# Tuning a minibinder against a winged helix-turn-helix protein

The target is a winged helix-turn-helix domain-containing protein from Planctomycetota.

Target sequence: MTPNHRSNDPPTSAMAGRDMESSGLARMQRGRCLRAVIETPGLTAREIEDRTEVKAHKRLPELRQSGLVVNGPARVCRISGRRAMTWLPAKHATTSRGDCA

Starting binder sequence: MSEEEIVEIVAKVFEVSVEEIERRAREVSPEEAMRAYARRNEGEERAEREGRPDLSEEQTVEAAVGYYFLMLREARRQ

Folding the sequences together gives this model.
């Protein structure tokens, strides 16, 4: 049995809108990250963050889980100077013609 | 990328049905939709810092449509 509301002052954080707030902003940010990966395959997450001003480290795994991006070879990140995974578009970015051995 | 692949991608990114994207895309000018998406995208990043309310479902569909047209235009440029 769910607790009843008593007209007490429930915090706005108790409202269901909290998930929708994060979801809508995250959806927009995923879109920005995906476009960056499609436009310039092979960037690191830090490089994508630098271009988009979005927290790409959160968004790129979400896109990978949806099957929209995959990791590519690690390389030295041009922003951080450390090795990091690269990101590639999943389907269309792999130019299957030039790919295989 | 094909038109169908693009709309499925957009549906996944925005969690909006393909049918709703396609229906709404017939109701708007592509250029107006793309411009509205870009403006909303810039406004949402600023609003994140200030804790502004998130997009409604209707606003999310509108953003998805603009994004769809952007991806479609870019795919055809390649």
């Amino acid at each position: 049995m769910t607790p009843n509301h008593r007209s007490n002052d429930p915090p706005t954080s108790a409202m269901a809108g909290r998930d929708m707030e994060s979801s809508g902003l995250a959806r927009m940010q995923r879109g920005r990250c995906l476009r960056a990966v499609i436009e310039t395959p092979g960037l690191t997450a830090r490089e994508i963050e630098d271009r988009t001003e979005v927290k790409a480290h959160k968004r790129l795994p979400e896109l990978r889980q949806s099957g929209l991006v995959v990791n590519g070879p690690a390389r030295v990140c041009r922003i951080s100077g450390r090795r990091a995974m690269t990101w590639l578009p999943a389907k269309h970015a792999t130019t299957s013609r030039g790919d295989c051995a | 990328m094909s038109e169908e692949e693009i709309v499925e991608i957009v549906a996944k990114v925005f969690e909006v049905s393909v049918e709703e994207i396609e229906r709404r895309a017939r109701e708007v000018s592509p250029e107006e939709a793309m411009r509205a998406y870009a403006r909303r995208n810039e406004g949402e990043e600023r609003a994140e810092r200030e804790g502004r309310p998130d997009l409604s479902e209707e606003q999310t569909v509108e953003a998805a449509v603009g994004y769809y047209f952007l991806m479609l235009r870019e795919a055809r440029r390649q």

All structures and changes in binding described here are computational predictions, with nothing measured in the lab.

## Helix 3 and the loop after helix 1

The first variant puts phenylalanine in place of the binder's Tyr37 and ranks lower than the starting design, which remains the reference. Either ring, projecting from helix 3, rests against the target's Met28. Only the hydroxyl is removed, and the contacts do not explain why it matters.

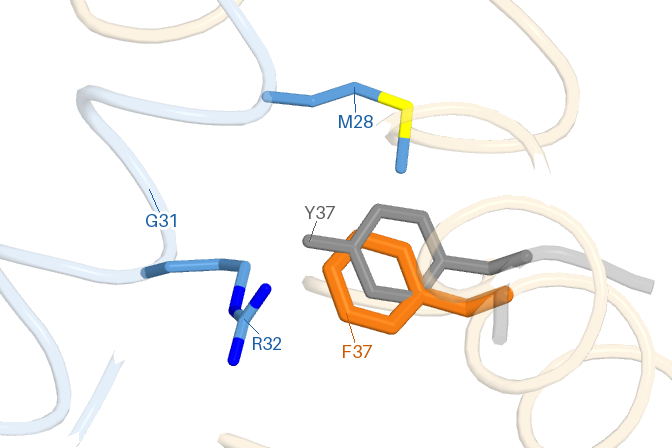
Phenylalanine (orange) in place of Tyr37 (gray), with the target's Met28, Gly31 and Arg32 in blue. Dashes in these pictures mark polar contacts in a single prediction; the text counts only contacts that most of the models share.

Leucine in place of Glu15, in the loop after helix 1, is predicted to be beneficial. Glutamate forms salt bridges with the target's Arg27 and Arg30, whereas leucine lies against Ser22 and Arg27 and makes a backbone hydrogen bond to Arg27. Elsewhere, the binder's Glu57 gains a salt bridge to Arg27, and its Lys12 and Glu45 settle against the target's Ser66 and Arg32, respectively. The benefit may come partly from these wider adjustments. This variant becomes the reference.

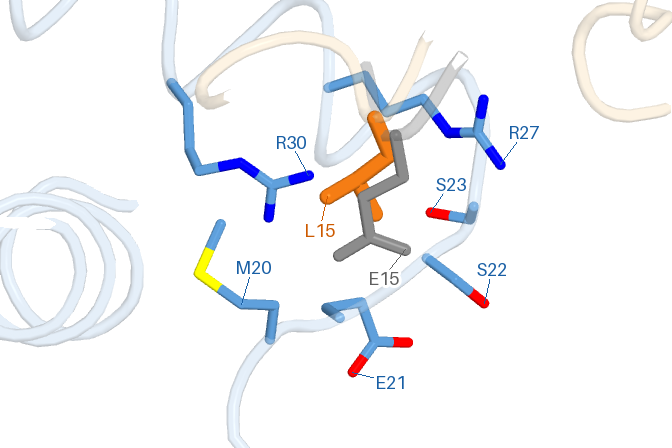
Leucine in place of Glu15, near the target's Ser22, Arg27 and Arg30.

With serine in place of the new Leu15, the predicted effect is neutral. Serine only grazes the target's Arg27 and Arg30, and the binder's Leu55 loses contact with the target's Gly24. Leucine stays, although its packing appears dispensable.

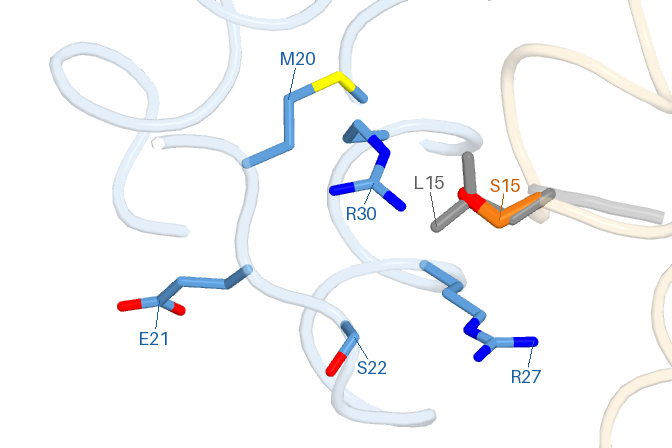
Serine in place of Leu15, with the target's Ser22, Arg27 and Arg30.

Methionine in place of Glu44, on helix 3, ranks higher. Glutamate hardly reaches the target's Leu25, while methionine spreads across Leu25, Met28, Gln29 and Arg32. A flexible nonpolar chain plausibly suits this patch, where the first two side chains are hydrophobic. The binder's Asn41 also trades packing for a hydrogen bond to Arg32, while its Glu45 and Ala63 lose some packing. The reference now carries both Leu15 and Met44.

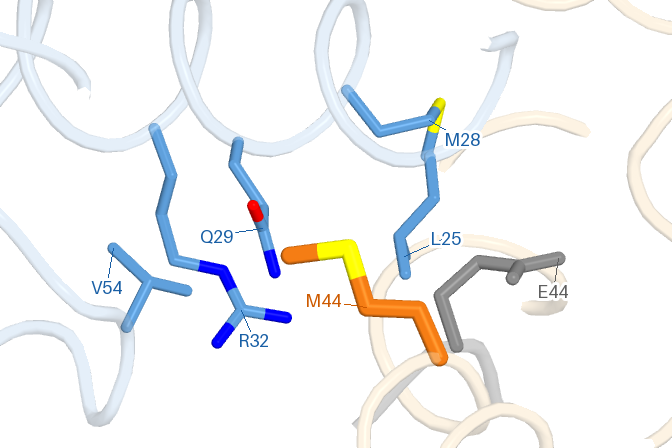
Methionine in place of Glu44, facing the target's Leu25, Met28, Gln29 and Arg32.

## Along the target helix from Gly24 to Arg35

Glutamate in place of Phe14, on helix 1, is expected to hurt badly. Phenylalanine sits against the target's Arg27 and Met28, with a backbone hydrogen bond to Arg27, but the variant yields no reliable model of the complex. The nearby arginine probably cannot make up for losing the ring and placing a charge beside Met28. Phe14 is retained.

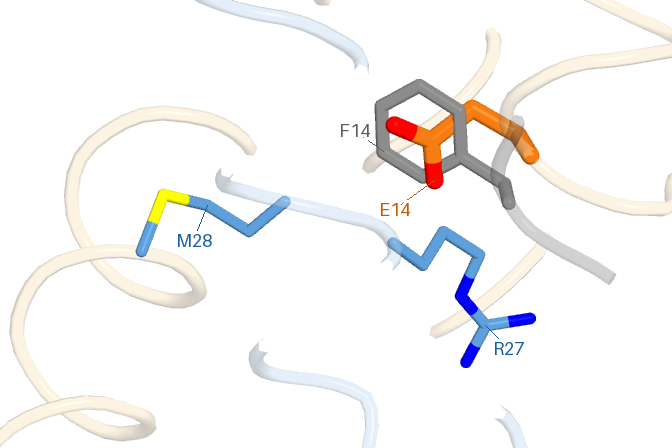
Glutamate in place of Phe14, beside the target's Arg27 and Met28.

Glutamine in place of Asp54, in the loop before helix 4, has a negative predicted effect. Aspartate touches the target's Ser23 and hydrogen-bonds to the backbone of Gly24 and Leu25, at the start of a helix. Glutamine merely brushes Ser23, and the binder's Asn41 loses its hydrogen bonds to the target's Arg32. The first turn of a helix exposes backbone NH groups that a short, negative side chain caps well, so losing this cap is a likely cause. The reference keeps Asp54.

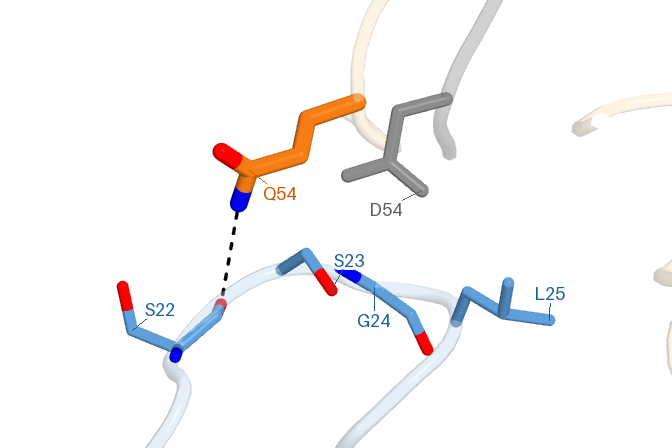
Glutamine in place of Asp54, with the target's Ser23, Gly24 and Leu25.

The variant with glutamate in place of Tyr67, on helix 4, ranks far lower and is set aside. Tyrosine lies over the target's Gly31 and Arg35 and hydrogen-bonds to the Gly31 backbone. Glutamate offers only a salt bridge to Arg35. Glycine leaves an open spot on a helix where a broad ring can fit, and an ion pair seems a poor substitute for that fit.

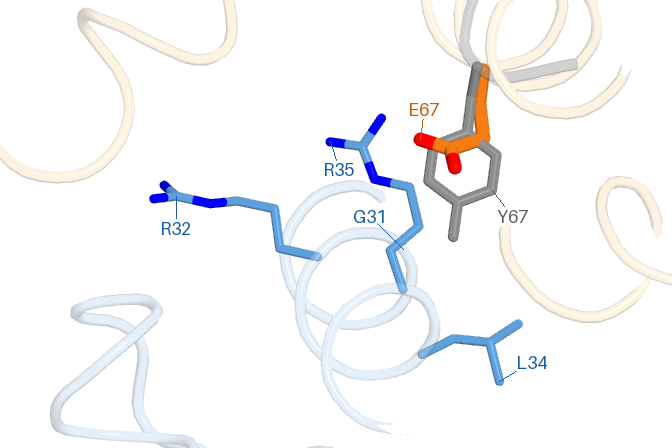
Glutamate in place of Tyr67, opposite the target's Gly31 and Arg35.

## Around the target's Leu68, Met28 and Arg27

Valine in place of Ile9, on helix 1, is predicted to be neutral. Both branched side chains reach the target's Leu68, suggesting that this hydrophobic contact can spare a carbon. The reference is unchanged.

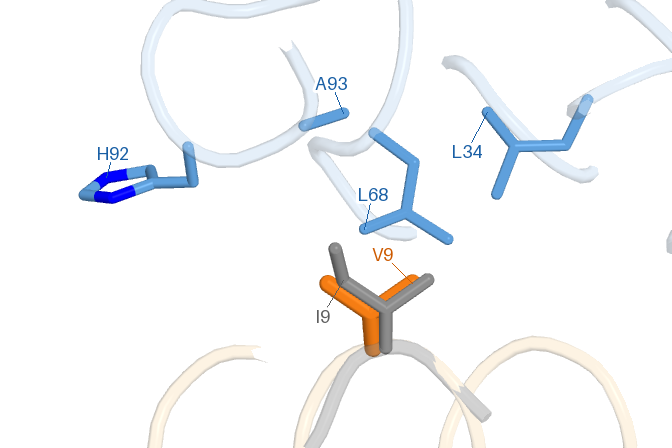
Valine in place of Ile9, near the target's Leu34, Leu68 and Ala93.

Isoleucine in place of Arg40, on helix 3, leaves the ranking about the same. Each leans on the target's Met28, so the contact probably relies on arginine's hydrocarbon stem more than its charge. The binder's Asn41 and Ala63 also come against Met28 without evident benefit, and Arg40 stays.

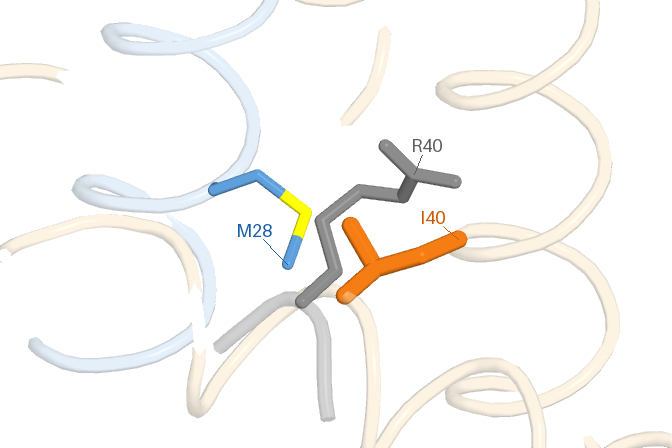
Isoleucine in place of Arg40, next to the target's Met28.

Aspartate in place of Leu15 is expected neither to help nor to hurt, and is not adopted. The backbone hydrogen bond to the target's Arg27 survives, but leucine's packing against Met20, Ser22 and Arg27 disappears. Meanwhile, the binder's Ile9 reaches the target's Ala93, and its Glu48 pairs with the target's Lys55. Since leucine, serine and aspartate all fare alike, the earlier gain may reflect removing glutamate in particular, more than adding a nonpolar group or shedding a charge.

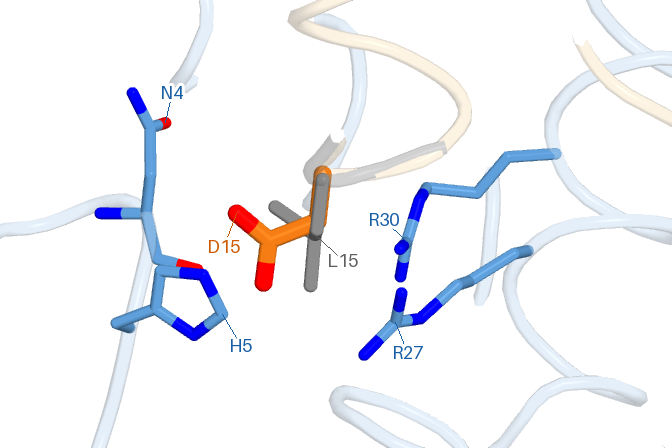
Aspartate in place of Leu15, with the reference binder superimposed on the new pose, near the target's Asn4, His5, Arg27 and Arg30.

Isoleucine in place of Leu55, in the loop before helix 4, ranks level with the reference. Leucine touches the target's Gly24 and Met28, while its isomer touches only Gly24. The reach to Met28 thus seems to add little, and Leu55 remains.

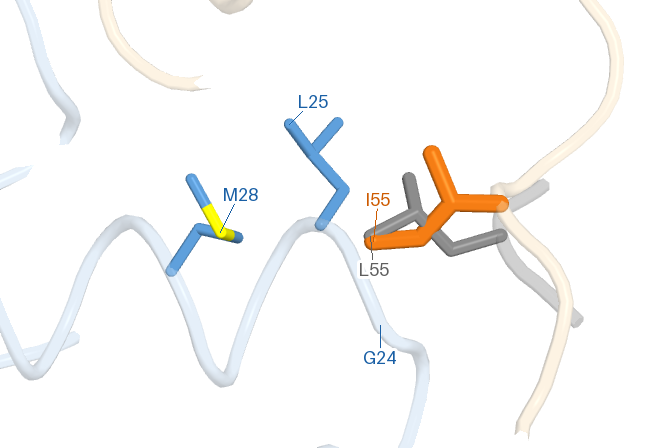
Isoleucine in place of Leu55, with the target's Gly24, Leu25 and Met28.

Arginine in place of Met44 is predicted to be strongly deleterious. Where methionine covers the target's Leu25, Met28, Gln29 and Arg32, the variant cannot be placed with confidence. A positive charge is probably unwelcome on this largely nonpolar patch, especially beside Arg32. The mutation is dropped.

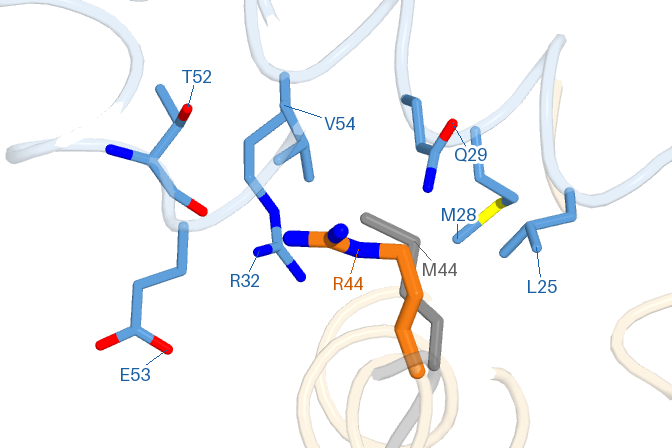
Arginine in place of Met44, overlaid on the reference pose, with the target's Leu25, Met28, Gln29 and Arg32.

Valine in place of Met44 makes little predicted difference. It keeps contact with the target's Leu25 and Met28 but falls short of Gln29 and Arg32. Methionine and valine both fare better than the charged residues tried here, which suggests that nonpolar contact with Leu25 and Met28 is what counts. Met44 is carried forward.

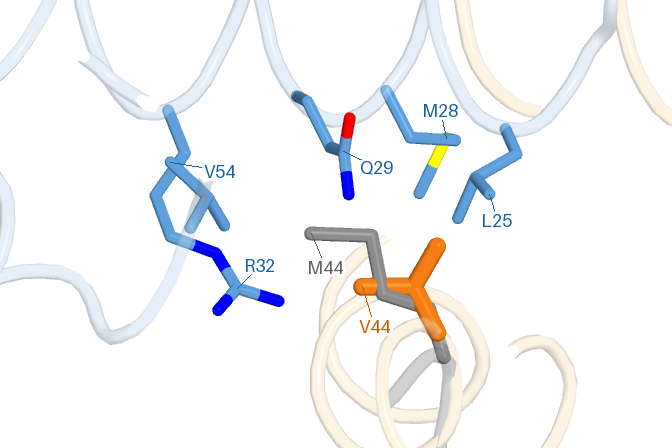
Valine in place of Met44, facing the target's Leu25, Met28, Gln29 and Arg32.

For isoleucine in place of Thr60, on helix 4, the predicted effect is neutral. It preserves threonine's contact with the target's Arg27 and adds Gly24, while the binder's Ala63 meets the target's Met28. Extra contacts need not raise a design's rank, and the reference keeps Thr60.

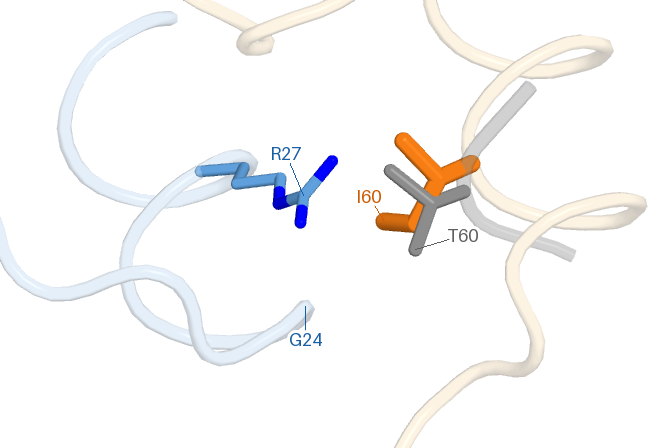
Isoleucine in place of Thr60, near the target's Gly24 and Arg27.

## The edges of the interface

Aspartate in place of Met1, at the binder's N-terminus, ranks far lower. Methionine only skims the target's Ala93, yet the variant has no dependable bound arrangement. So faint a contact does not explain so large a drop. Met1 is retained.

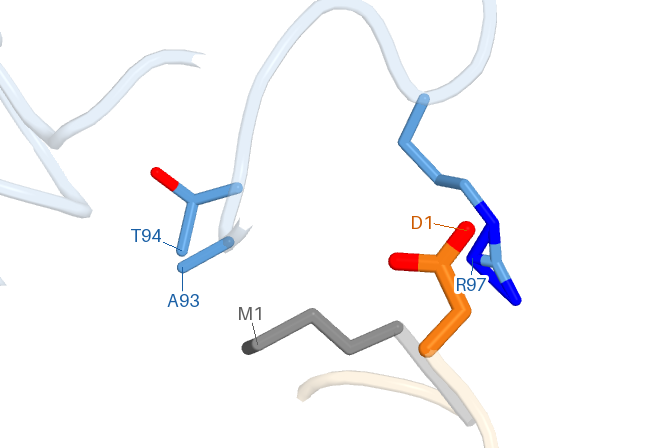
Aspartate in place of Met1, overlaid on the reference pose, with the target's Ala93, Thr94 and Arg97.

On helix 4, aspartate in place of Glu74 is predicted to be neutral. The shorter acid keeps the salt bridge to the target's Arg35 but sits near the target's Glu39, and the binder's Arg73 comes close to Arg35. These like-charge pairings bring no apparent net cost, and Glu74 stays.

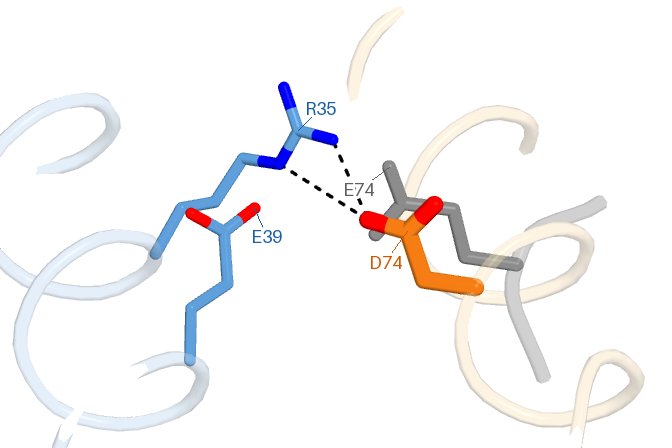
Aspartate in place of Glu74, with the target's Arg35 and Glu39.

Glutamine in place of Glu74 also ranks about the same. The uncharged amide gives up the salt bridge to the target's Arg35 and finds no lasting partner, while the binder's Asp54 gains packing against the target's Gly24. The bridge appears optional, as is common for ion pairs exposed to water. The reference stands.

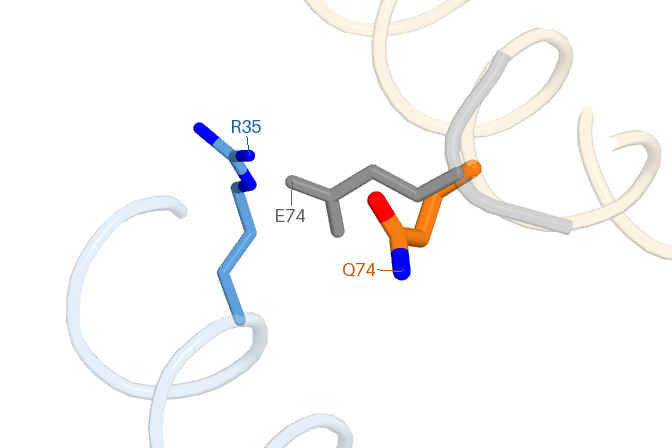
Glutamine in place of Glu74, beside the target's Arg35.

Phenylalanine in place of Ile9 has a strongly negative predicted effect and is discarded. Isoleucine rests against the target's Leu68, but with phenylalanine no trustworthy complex emerges. Given that valine is tolerated, the ring may be too bulky or awkwardly shaped for the space.

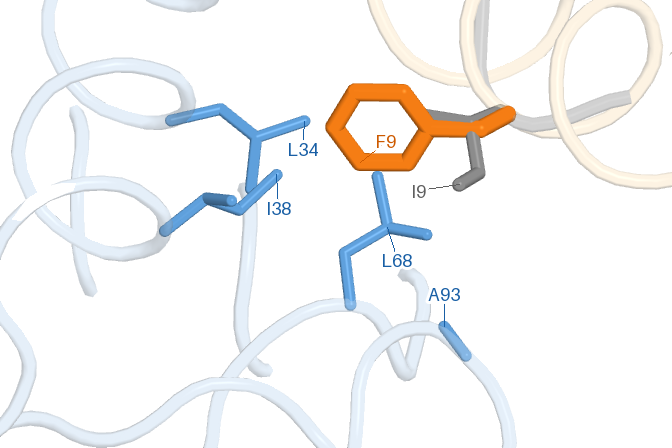
Phenylalanine in place of Ile9, overlaid on the reference pose, among the target's Leu34, Ile38, Leu68 and Ala93.

## The interface as a whole

The best design carries leucine in place of Glu15 and methionine in place of Glu44. It ranks far higher than the starting design, and its interface is predicted with confidence.

Final binder sequence: MSEEEIVEIVAKVFLVSVEEIERRAREVSPEEAMRAYARRNEGMERAEREGRPDLSEEQTVEAAVGYYFLMLREARRQ

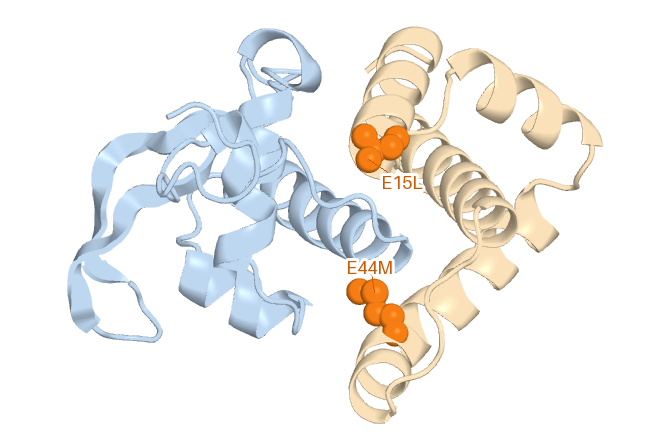
The whole complex, with the target in pale blue, the binder in pale orange, and the binder's Leu15 and Met44 side chains as orange spheres.

The predictions favor a binder that covers the target helix from Gly24 to Arg35 with nonpolar surface and hydrogen-bonds to its backbone. On the binder, that means an aromatic Phe14 against the target's Arg27 and Met28, Tyr67 over the target's Gly31, and a short, acidic Asp54 capping the helix. Binder position 44 does best with a nonpolar side chain, methionine or valine, against the target's Leu25 and Met28.

Around this core, the predictions prefer tyrosine to phenylalanine at binder position 37 and a compact, branched side chain at position 9. Position 15 accepts leucine, serine or aspartate, and positions 40, 55, 60 and 74 tolerate the mutations tried.

The binder choices predicted to be unfavorable are glutamate at 14, 15 or 67, glutamate or arginine at 44, glutamine at 54, phenylalanine at 9 and, for unclear reasons, aspartate at 1. Although this face of the target is rich in arginine, close packing and backbone hydrogen bonds appear to matter more for predicted binding than additional acidic side chains.